Mutating a minibinder against a Chloroflexota RNA polymerase alpha-related protein

The surface covered by the binder was mostly helical: a hydrophobic stretch of leucines and isoleucines, bordered by charged side chains. It belonged to an RNA polymerase alpha subunit C-terminal domain-containing protein from Chloroflexota.

Target sequence: MPGSQETTELLSRLLQVAAGVGKLEIVRELIRRGAIPPKGFQDLIETVHDPYWKIPDGTSIKRLLLARIVAPGFFEEPIERLKLSPRILNSLNRAHVTNLGQVFDLSDDELLHIRNFGEKSLLELKDQLEPLMYEHDEMPPADY

Starting binder, 63 residues: SERRRRALRALFRFLFDPRDGLSFDEFEREARESGLADFIADGDDEEATLILRLAYEEMERDR

The two are predicted to dock like this:
């Protein structure tokens, strides 16, 4: 069943996030609910508490939560869809942030470390992301 | 829809402008009142709570 597979995929992604933040009781509960741990992971959670477990790229909690709400293809949209100045877009491109998914893979602090990208740029980025998500709700922006 | 827009706005506020000192109980209450929890878990209260706990912990980790 597509919903059953989608639920398992969600729980498996959440398991990796829970491991990344060191919450092993949540990891165990996710496995009980049907999450599929990566190979070798089970031995780690039974015998070792490792707060340094890294969350794999593309598994950020921002992506996981947004995926439940936004339209398909939202994360693959190029950053040029954001109404940002060319300077800000160039800064993001130089940092290899080229689609919306990659924006959500970075924390605010990581974004602020991008050359020529400061707090004003971050605020502008956030201001432009929200209306674009509404456009992807398959309702036109002019629909009152 | 308006329902979807309210949930998206709540999610943006939690992820991009987290309030210092927000308790998990307050975070979960706001997520449920905004409708965000319903989008996350399709009405499964335990699944919603688990997902919200993970979001809260990651938000606190990134602080």
């Amino acid at each position: 069943m597509p919903g059953s597979q989608e639920t398992t995929e969600l729980l498996s992604r959440l398991l990796q996030v829970a491991a990344g933040v060191g919450k092993l009781e949540i990891v165990r509960e996710l496995i009980r609910r049907g999450a599929i741990p990566p190979k070798g992971f089970q031995d780690l959670i039974e015998t070792v508490h490792d707060p340094y477990w890294k969350i794999p790229d593309g598994t950020s909690i921002k992506r996981l939560l947004l995926a439940r709400i936004v339209a398909p293809g939202f994360f693959e949209e190029p950053i040029e869809r954001l109404k940002l100045s060319p300077r800000i877009l160039n800064s993001l491109n130089r940092a290899h942030v080229t689609n919306l998914g990659q924006v959500f893979d970075l924390s605010d602090d990581e974004l602020l470390h991008i050359r020529n990208f400061g707090e004003k740029s971050l605020l502008e980025l956030k201001d432009q992301l929200e209306p674009l998500m509404y456009e992807h709700d398959e309702m036109p922006p002019a629909d009152y | 829809s308006e329902r979807r827009r309210r949930a998206l706005r709540a999610l943006f506020r939690f992820l991009f402008d987290p309030r210092d000192g927000l308790s998990f109980d307050e975070f979960e209450r706001e997520a449920r009142e905004s409708g965000l929890a319903d989008f996350i878990a399709d009405g499964d209260d335990e699944e919603a709570t688990l997902i919200l706990r993970l979001a809260y912990e990651e938000m606190e980790r990134d602080r």

However plausible they look, all structures and binding effects here were computed, not measured. Each mutant was built from the best design so far, the incumbent, and compared with it. All mutations were in the binder.

Mutant 1. Leucine 11 to alanine and leucine 36 to alanine shortened two side chains. The first had packed against target Leu65 and Leu66, while the second grazed Ile69. Modelled with the target, this was seemingly a weaker binder. No reliable pose emerged; lost hydrophobic bulk may explain that, but neither mutation could be singled out.

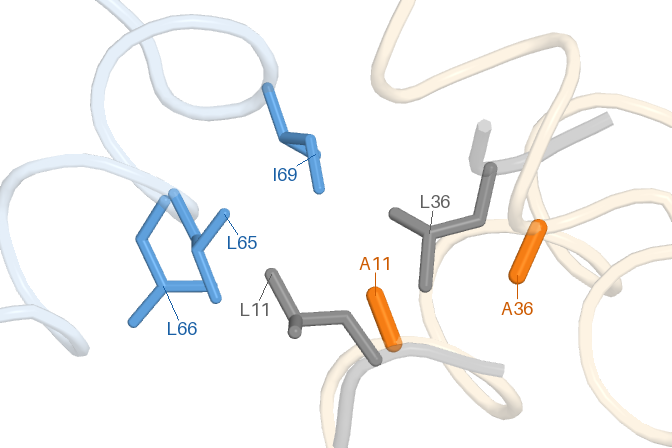
Leucines 11 and 36 to alanine near target Leu65, Leu66 and Ile69, with old side chains gray, new ones orange and target residues blue. Throughout, dashed lines are the polar contacts of just the one model drawn; the text goes by what most predictions agree on, which may be fewer bonds.

Mutant 2. Arginine 5 to isoleucine replaced a first-helix residue lying against target Tyr134. Predicted affinity was lower than the incumbent's. The binder could not be placed with confidence, perhaps because a branched, nonpolar side chain suited this edge of the site poorly.

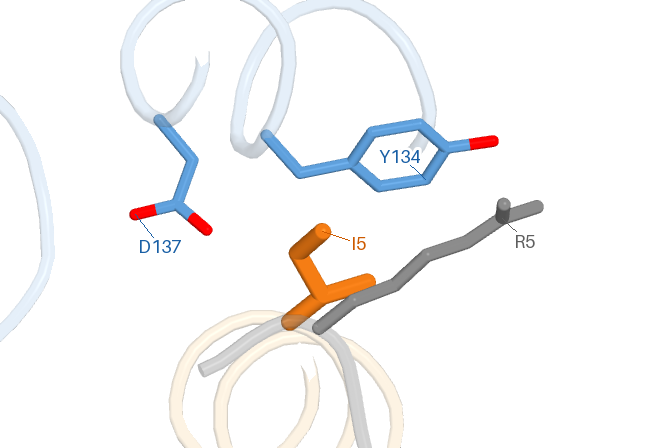
Arginine 5 to isoleucine, with target Tyr134 and Asp137.

Mutant 3. This combined arginine 5 to histidine, phenylalanine 16 to valine, phenylalanine 39 to tyrosine and isoleucine 51 to leucine. The old residues had touched target Tyr134, Phe104 and Lys126, Ile69, and Leu14, respectively. With these mutations, modelled binding appeared enhanced, and the mutant became the incumbent. His5 and Tyr39 kept their partners, Val16 kept target Phe104 and a backbone hydrogen bond to Lys126, and Leu51 moved to target Ile26 and Leu65. In the shifted pose, binder Asp17 reached target Lys126 and binder Glu47 paired with Lys23, while salt bridges to target Arg33 were lost. Better overall seating may have helped, but the credit could not be divided.

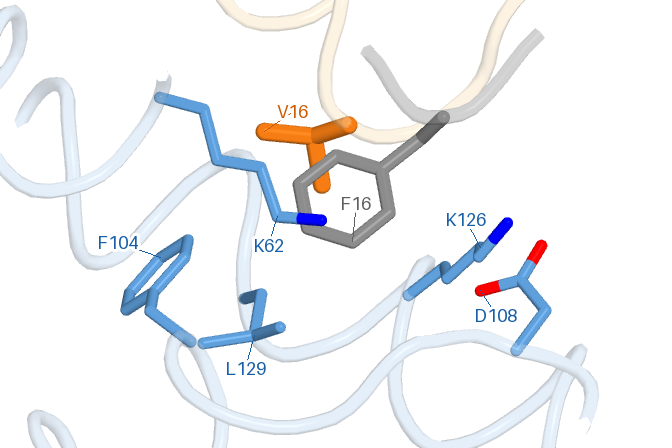
Phenylalanine 16 to valine, with target Phe104, Lys126 and Leu129.

Mutant 4. Leucine 36 to isoleucine and tyrosine 39 to valine altered two third-helix neighbours of target Ile69, which the leucine brushed and the tyrosine packed against. We would expect binding far weaker than the incumbent's. No dependable pose was found. Both replacements branch close to the backbone, which helices tolerate poorly, and valine probably lacked the ring's reach.

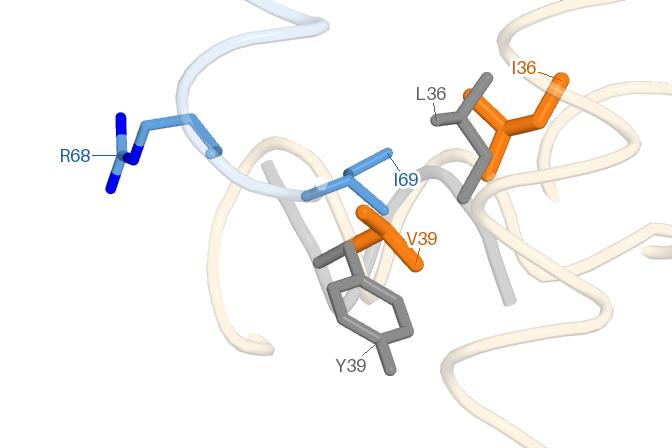
Leucine 36 to isoleucine and tyrosine 39 to valine, overlaid on the earlier pose beside target Arg68 and Ile69.

Mutant 5. Alanine 7 to methionine came with glutamate 58 to asparagine. The alanine had skimmed target Ile69; the glutamate had paired with Arg33, packed against Ser60 and Ile61, and hydrogen-bonded to the backbone of Ile61 and Lys62. The modelled mutant seemed a much weaker binder. Its placement was uncertain: short, neutral asparagine may have broken that polar network, or methionine may have crowded its surroundings.

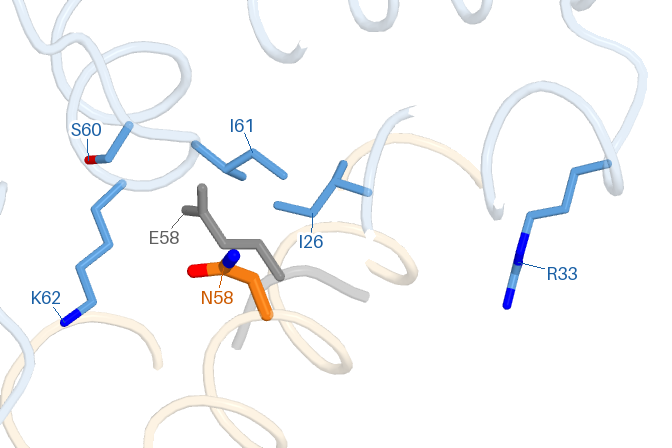
Glutamate 58 to asparagine, with target Arg33, Ser60, Ile61 and Lys62.

Mutant 6. Leucine 50 to asparagine and glutamate 57 to isoleucine changed fourth-helix residues, the first resting on target Leu14, Ala18 and Ile26, the second on Leu10. Computed affinity fell below the incumbent's. Neither replacement held a steady contact, the pose moved, and binder Glu47 lost target Lys23. Putting a polar amide against a hydrophobic patch was a plausible cause.

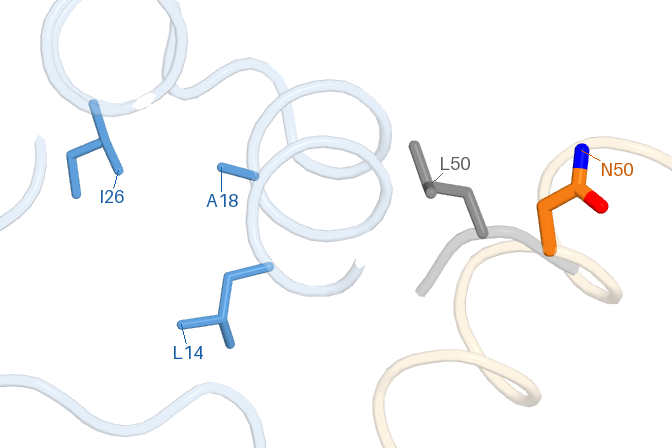
Leucine 50 to asparagine, with target Leu14, Ala18 and Ile26.

Mutant 7. Phenylalanine 14 to leucine changed a first-helix residue with no lasting target contact. In its presence, predicted binding appeared enhanced, and it was carried forward. The leucine made no steady contact either, so the interface did not explain the gain; packing within the binder might.

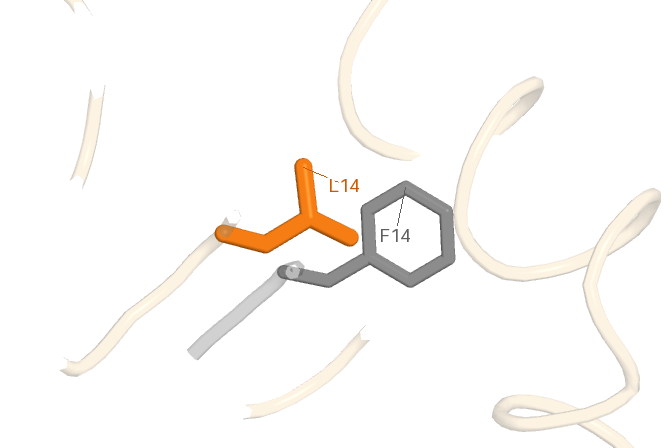
Phenylalanine 14 to leucine, with no target residue near enough to draw.

Mutant 8. Threonine 49 to arginine was paired with leucine 50 to phenylalanine. The threonine had no regular partner, and the leucine lay on target Leu14. We would expect stronger binding than the incumbent's, and both mutations were kept. The pose shifted, bringing Phe50 onto target Phe41 and Leu44 and binder Arg53 onto Ile45, and parting binder Arg61 from the like-charged target Arg33. Extra hydrophobic contact and less repulsion probably helped, though Arg49, still without a partner, could have acted indirectly.

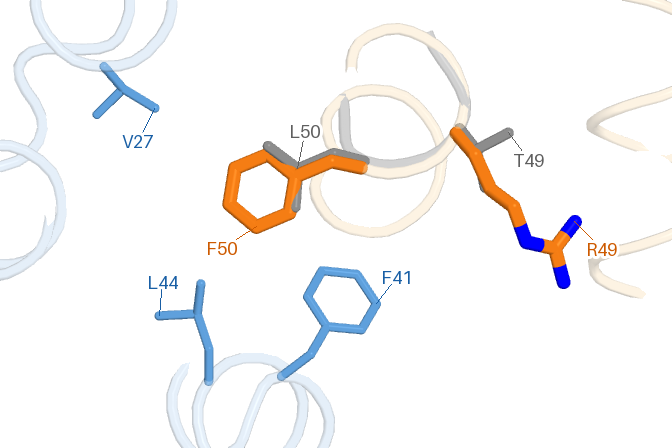
Threonine 49 to arginine and leucine 50 to phenylalanine, with the old binder overlaid on the new pose near target Val27, Phe41 and Leu44.

Mutant 9. Phenylalanine 12 to glutamine and glutamate 57 to aspartate replaced a ring lying across target Lys126, Glu130 and Met133 and an acid touching Val48. In the model, this seemed a far weaker binder. Gln12 only grazed target Met133 and Tyr134, while Asp57 hydrogen-bonded to the backbone of target Gly22. The pose changed, and binder Val16 and Asp17 lost their hold around target Lys126, suggesting that the ring had helped seat the first helix.

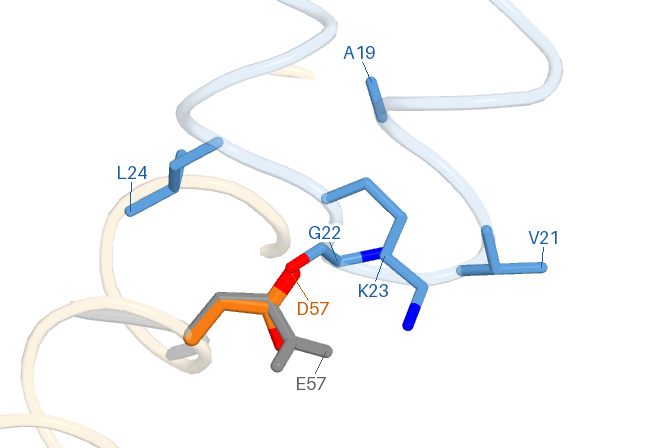
Glutamate 57 to aspartate, with the old binder overlaid on the new pose near target Val21, Gly22 and Lys23.

Mutant 10. Aspartate 42 to leucine altered a loop residue without a steady partner, and arginine 61 to tyrosine replaced one that lay against target Pro51 and Trp53 and hydrogen-bonded to the latter's backbone. Affinity was predicted to be lower than the incumbent's. Leu42 brushed target Arg68, and Tyr61 settled on target Val21. A new backbone hydrogen bond from binder His5 to target Asp137 apparently did not make up for the changes.

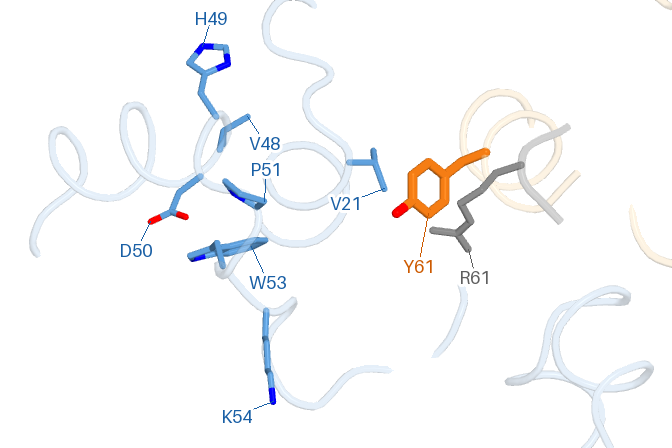
Arginine 61 to tyrosine, with target Val21, Pro51 and Trp53.

Mutant 11. Arginine 4 to histidine accompanied leucine 11 to aspartate. The arginine had touched target Ile69 and Asp137 and hydrogen-bonded to the Ile69 backbone; the leucine had rested on Leu65 and Leu66. With both present, computed binding appeared greatly diminished. No credible pose remained. A charge facing leucines would be costly to bury, and histidine may have fallen short of arginine's partners.

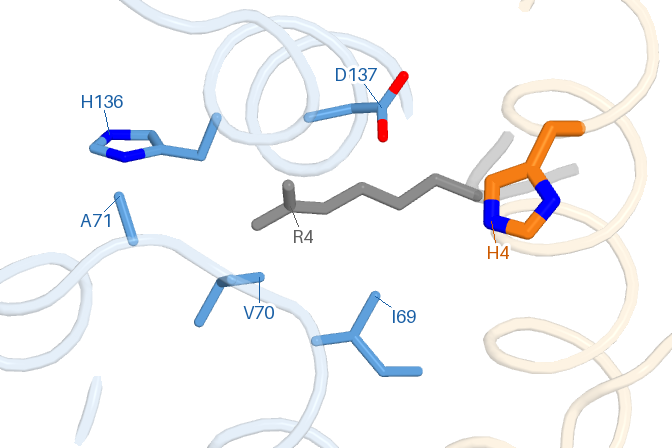
Arginine 4 to histidine, overlaid on the earlier pose near target Ile69 and Asp137.

Mutant 12. Phenylalanine 12 to tyrosine added a hydroxyl to the ring on target Lys126, Glu130 and Met133. We would expect weaker binding than the incumbent's. Tyr12 still packed against Glu130 and Met133 and hydrogen-bonded to the Lys126 backbone, but the pose moved and binder Arg53 left target Ile45. Like the glutamine mutant, this suggested a preference for a wholly nonpolar side chain.

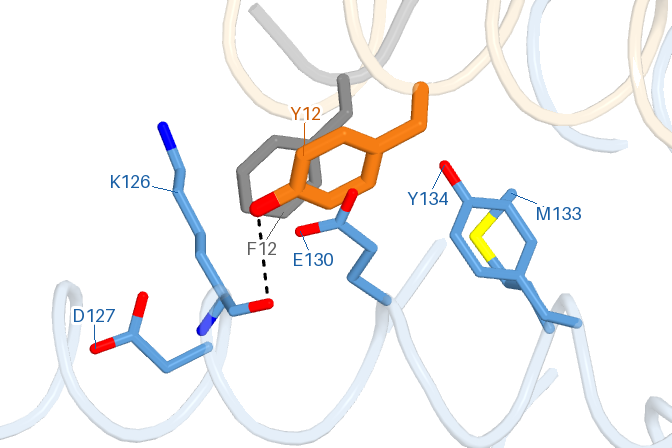
Phenylalanine 12 to tyrosine, with target Lys126, Glu130 and Met133.

Mutant 13. Alanine 7 to valine and glutamate 46 to arginine changed one residue that skimmed target Ile69 and another with no stable contact. The modelled complex suggested a much weaker binder. Val7 packed against Ile69 and Arg46 found no partner, so the contacts gave no clear explanation. Valine's poor fit in helices or the charge reversal might have been responsible.

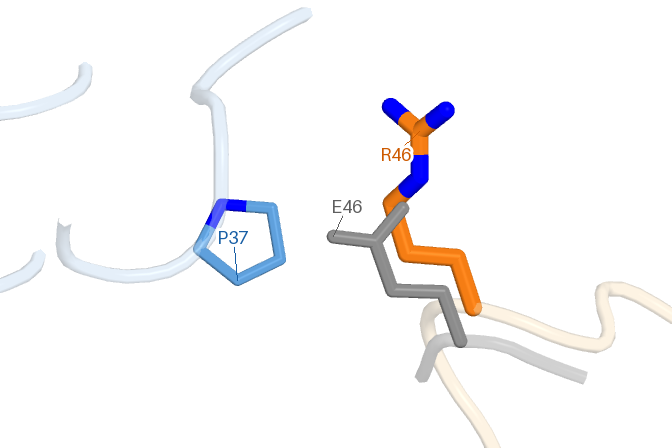
Glutamate 46 to arginine, near target Pro37.

Mutant 14. Isoleucine 40 to glutamine came with phenylalanine 50 to valine. The isoleucine had packed against target Leu65 and made a backbone hydrogen bond to Arg68, while the ring covered Phe41 and Leu44. Predicted affinity was far below the incumbent's. The complex had no trustworthy pose, plausibly because hydrophobic contact was reduced at separate places at once.

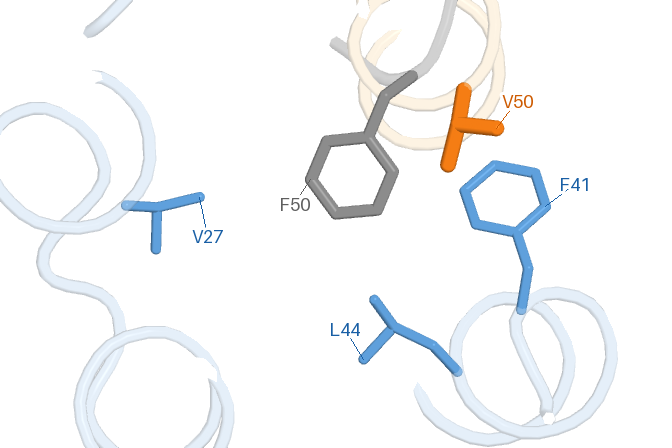
Phenylalanine 50 to valine, overlaid on the earlier pose near target Val27, Phe41 and Leu44.

Mutant 15. Leucine 11 to alanine returned, now with glutamate 57 to lysine. The leucine had packed against target Leu65 and Leu66, the glutamate against Val48. With this pair, modelled binding appeared enhanced, and the mutant became the incumbent. Ala11 only grazed target Leu66 and Met133, and Lys57 target Ile26. As the pose shifted, some packing was lost, but binder Leu15, Phe50 and Leu51 gained target Leu66, Arg33 and Leu14, respectively. The smaller residue may have let the binder resettle, although its different outcome in mutant 1 suggested that context mattered.

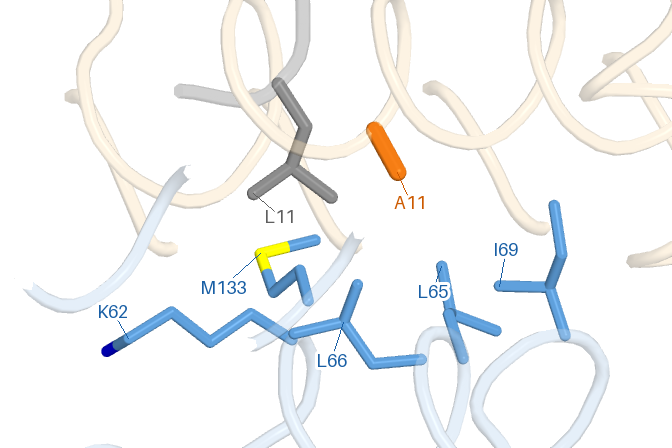
Leucine 11 to alanine, with target Leu65, Leu66 and Met133.

Mutant 16. Aspartate 42 to asparagine was combined with leucine 54 to isoleucine. The aspartate had by now hydrogen-bonded to target Ser4 and Thr7 and paired with Arg68; the leucine lay against Ile26, Leu30 and Ile61. We would expect binding weaker than the incumbent's. Neutral Asn42 merely brushed target Arg68, Ile54 missed target Leu30, and binder Ile40 and Glu58 also lost contacts. Either the lost charge or the altered branching could have been the cause.

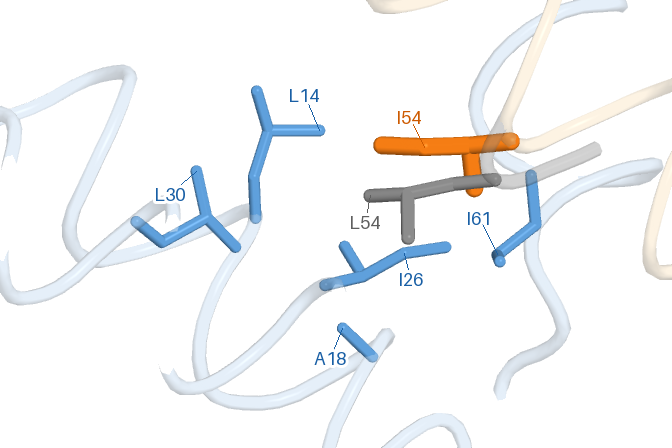
Leucine 54 to isoleucine, with target Ile26, Leu30 and Ile61.

Mutant 17. Alanine 7 to glycine removed a methyl group that lightly touched target Ile69. As modelled, the mutant seemed a far weaker binder. Gly7 held no contact, the pose shifted, and binder Arg9, Glu58 and Asp62 lost their packing on target Tyr134, Ile61 and Ser107. Such widespread losses suggested that flexible glycine had unsettled the first helix.

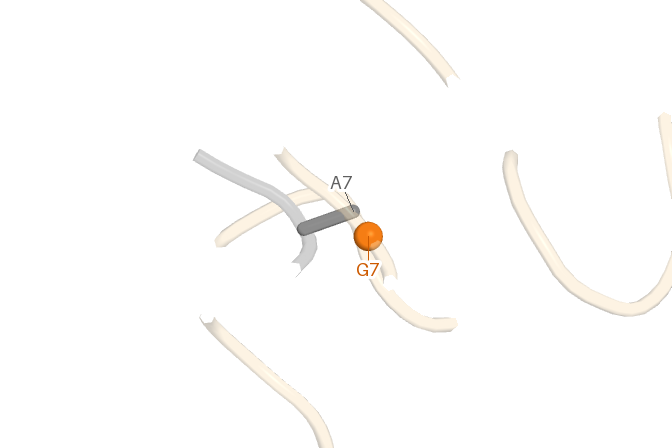
Alanine 7 to glycine, with the old binder overlaid on the new pose and no target residue near enough to draw.

Mutant 18. Leucine 8 to phenylalanine and isoleucine 40 to arginine replaced residues lying, respectively, among target Ile69, Tyr134 and Asp137 and on Leu65. Computed affinity was much lower than the incumbent's. No convincing pose was obtained. The ring may have been too bulky, and arginine would have brought positive charge to a hydrophobic spot near target Arg68.

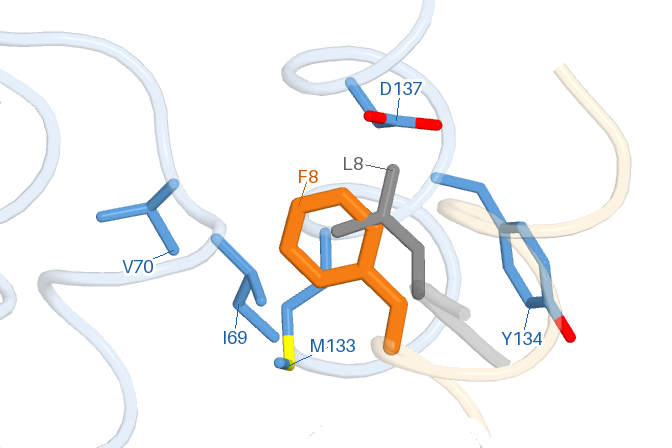
Leucine 8 to phenylalanine, with target Ile69, Tyr134 and Asp137.

Mutant 19. Leucine 51 to methionine came with alanine 55 to leucine. The old leucine had packed against target Leu11 and Leu14, and the alanine had skimmed Ile61 and Leu65. In their presence, predicted binding appeared greatly diminished. Met51 added target Leu10 and Leu55 packed against target Leu65, but binder Glu58 lost target Ser60 and its hydrogen bond to the Ile61 backbone. The extra bulk may have pushed this polar anchor away.

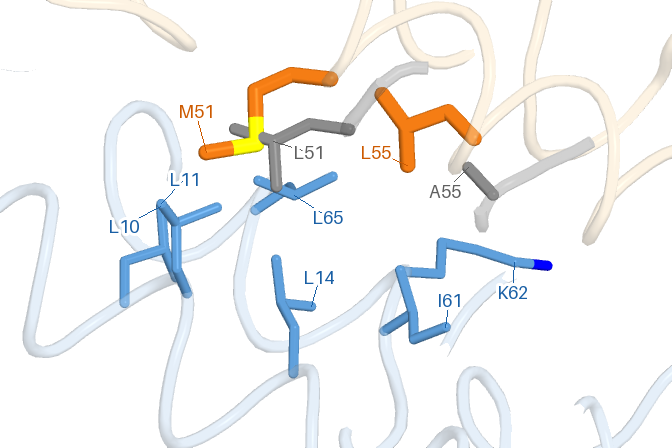
Leucine 51 to methionine and alanine 55 to leucine, with target Leu10, Leu11, Leu14, Ile61 and Leu65.

The best design overall was mutant 15, which also carried the mutations of mutants 3, 7 and 8. It had a confidently modelled interface and was predicted to bind far better than the starting design.

Final sequence: SERRHRALRAAFRLLVDPRDGLSFDEFEREARESGLADYIADGDDEEARFLLRLAYKEMERDR

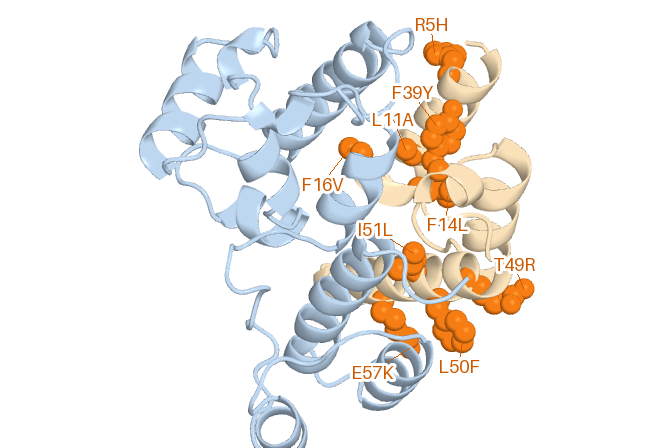
The whole final complex, with the target pale blue, the binder pale orange and side chains that differ from the start as orange spheres.

The predictions favored a close-fitting hydrophobic centre. On the binder's first helix, that meant Leu8 against target Ile69 and Tyr134, Phe12 across Lys126, Glu130 and Met133, Leu15 on Leu66, and Val16 on Phe104. From the third helix, an aromatic residue at 39 covered target Ile69, and a nonpolar one at 40 covered Leu65. On the fourth, Phe50 ended up against target Glu29 and Arg33, Leu51 against Leu11 and Leu14, and Leu54 among Ile26, Leu30 and Ile61.

Around that centre, the models favored matched polar groups. Binder Arg4 and Glu58 hydrogen-bonded to the target backbone at Ile69 and at Ile61 and Lys62, respectively, and binder His5 lay on target Tyr134. The binder's acids Asp17, Asp42 and Glu46 paired with target Lys126, Arg68 and Arg33.

The clearest things to avoid, each tested alone, were isoleucine at binder position 5, glycine at 7 and tyrosine at 12. Combined mutations argued more tentatively against polar or charged residues at 11, 12, 40 and 50, extra bulk at 7, 8 and 55, and loss of the acids at 42, 46 and 58. Overall, the predictions favored side chains that let the hydrophobic centre and its polar anchors fit at the same time.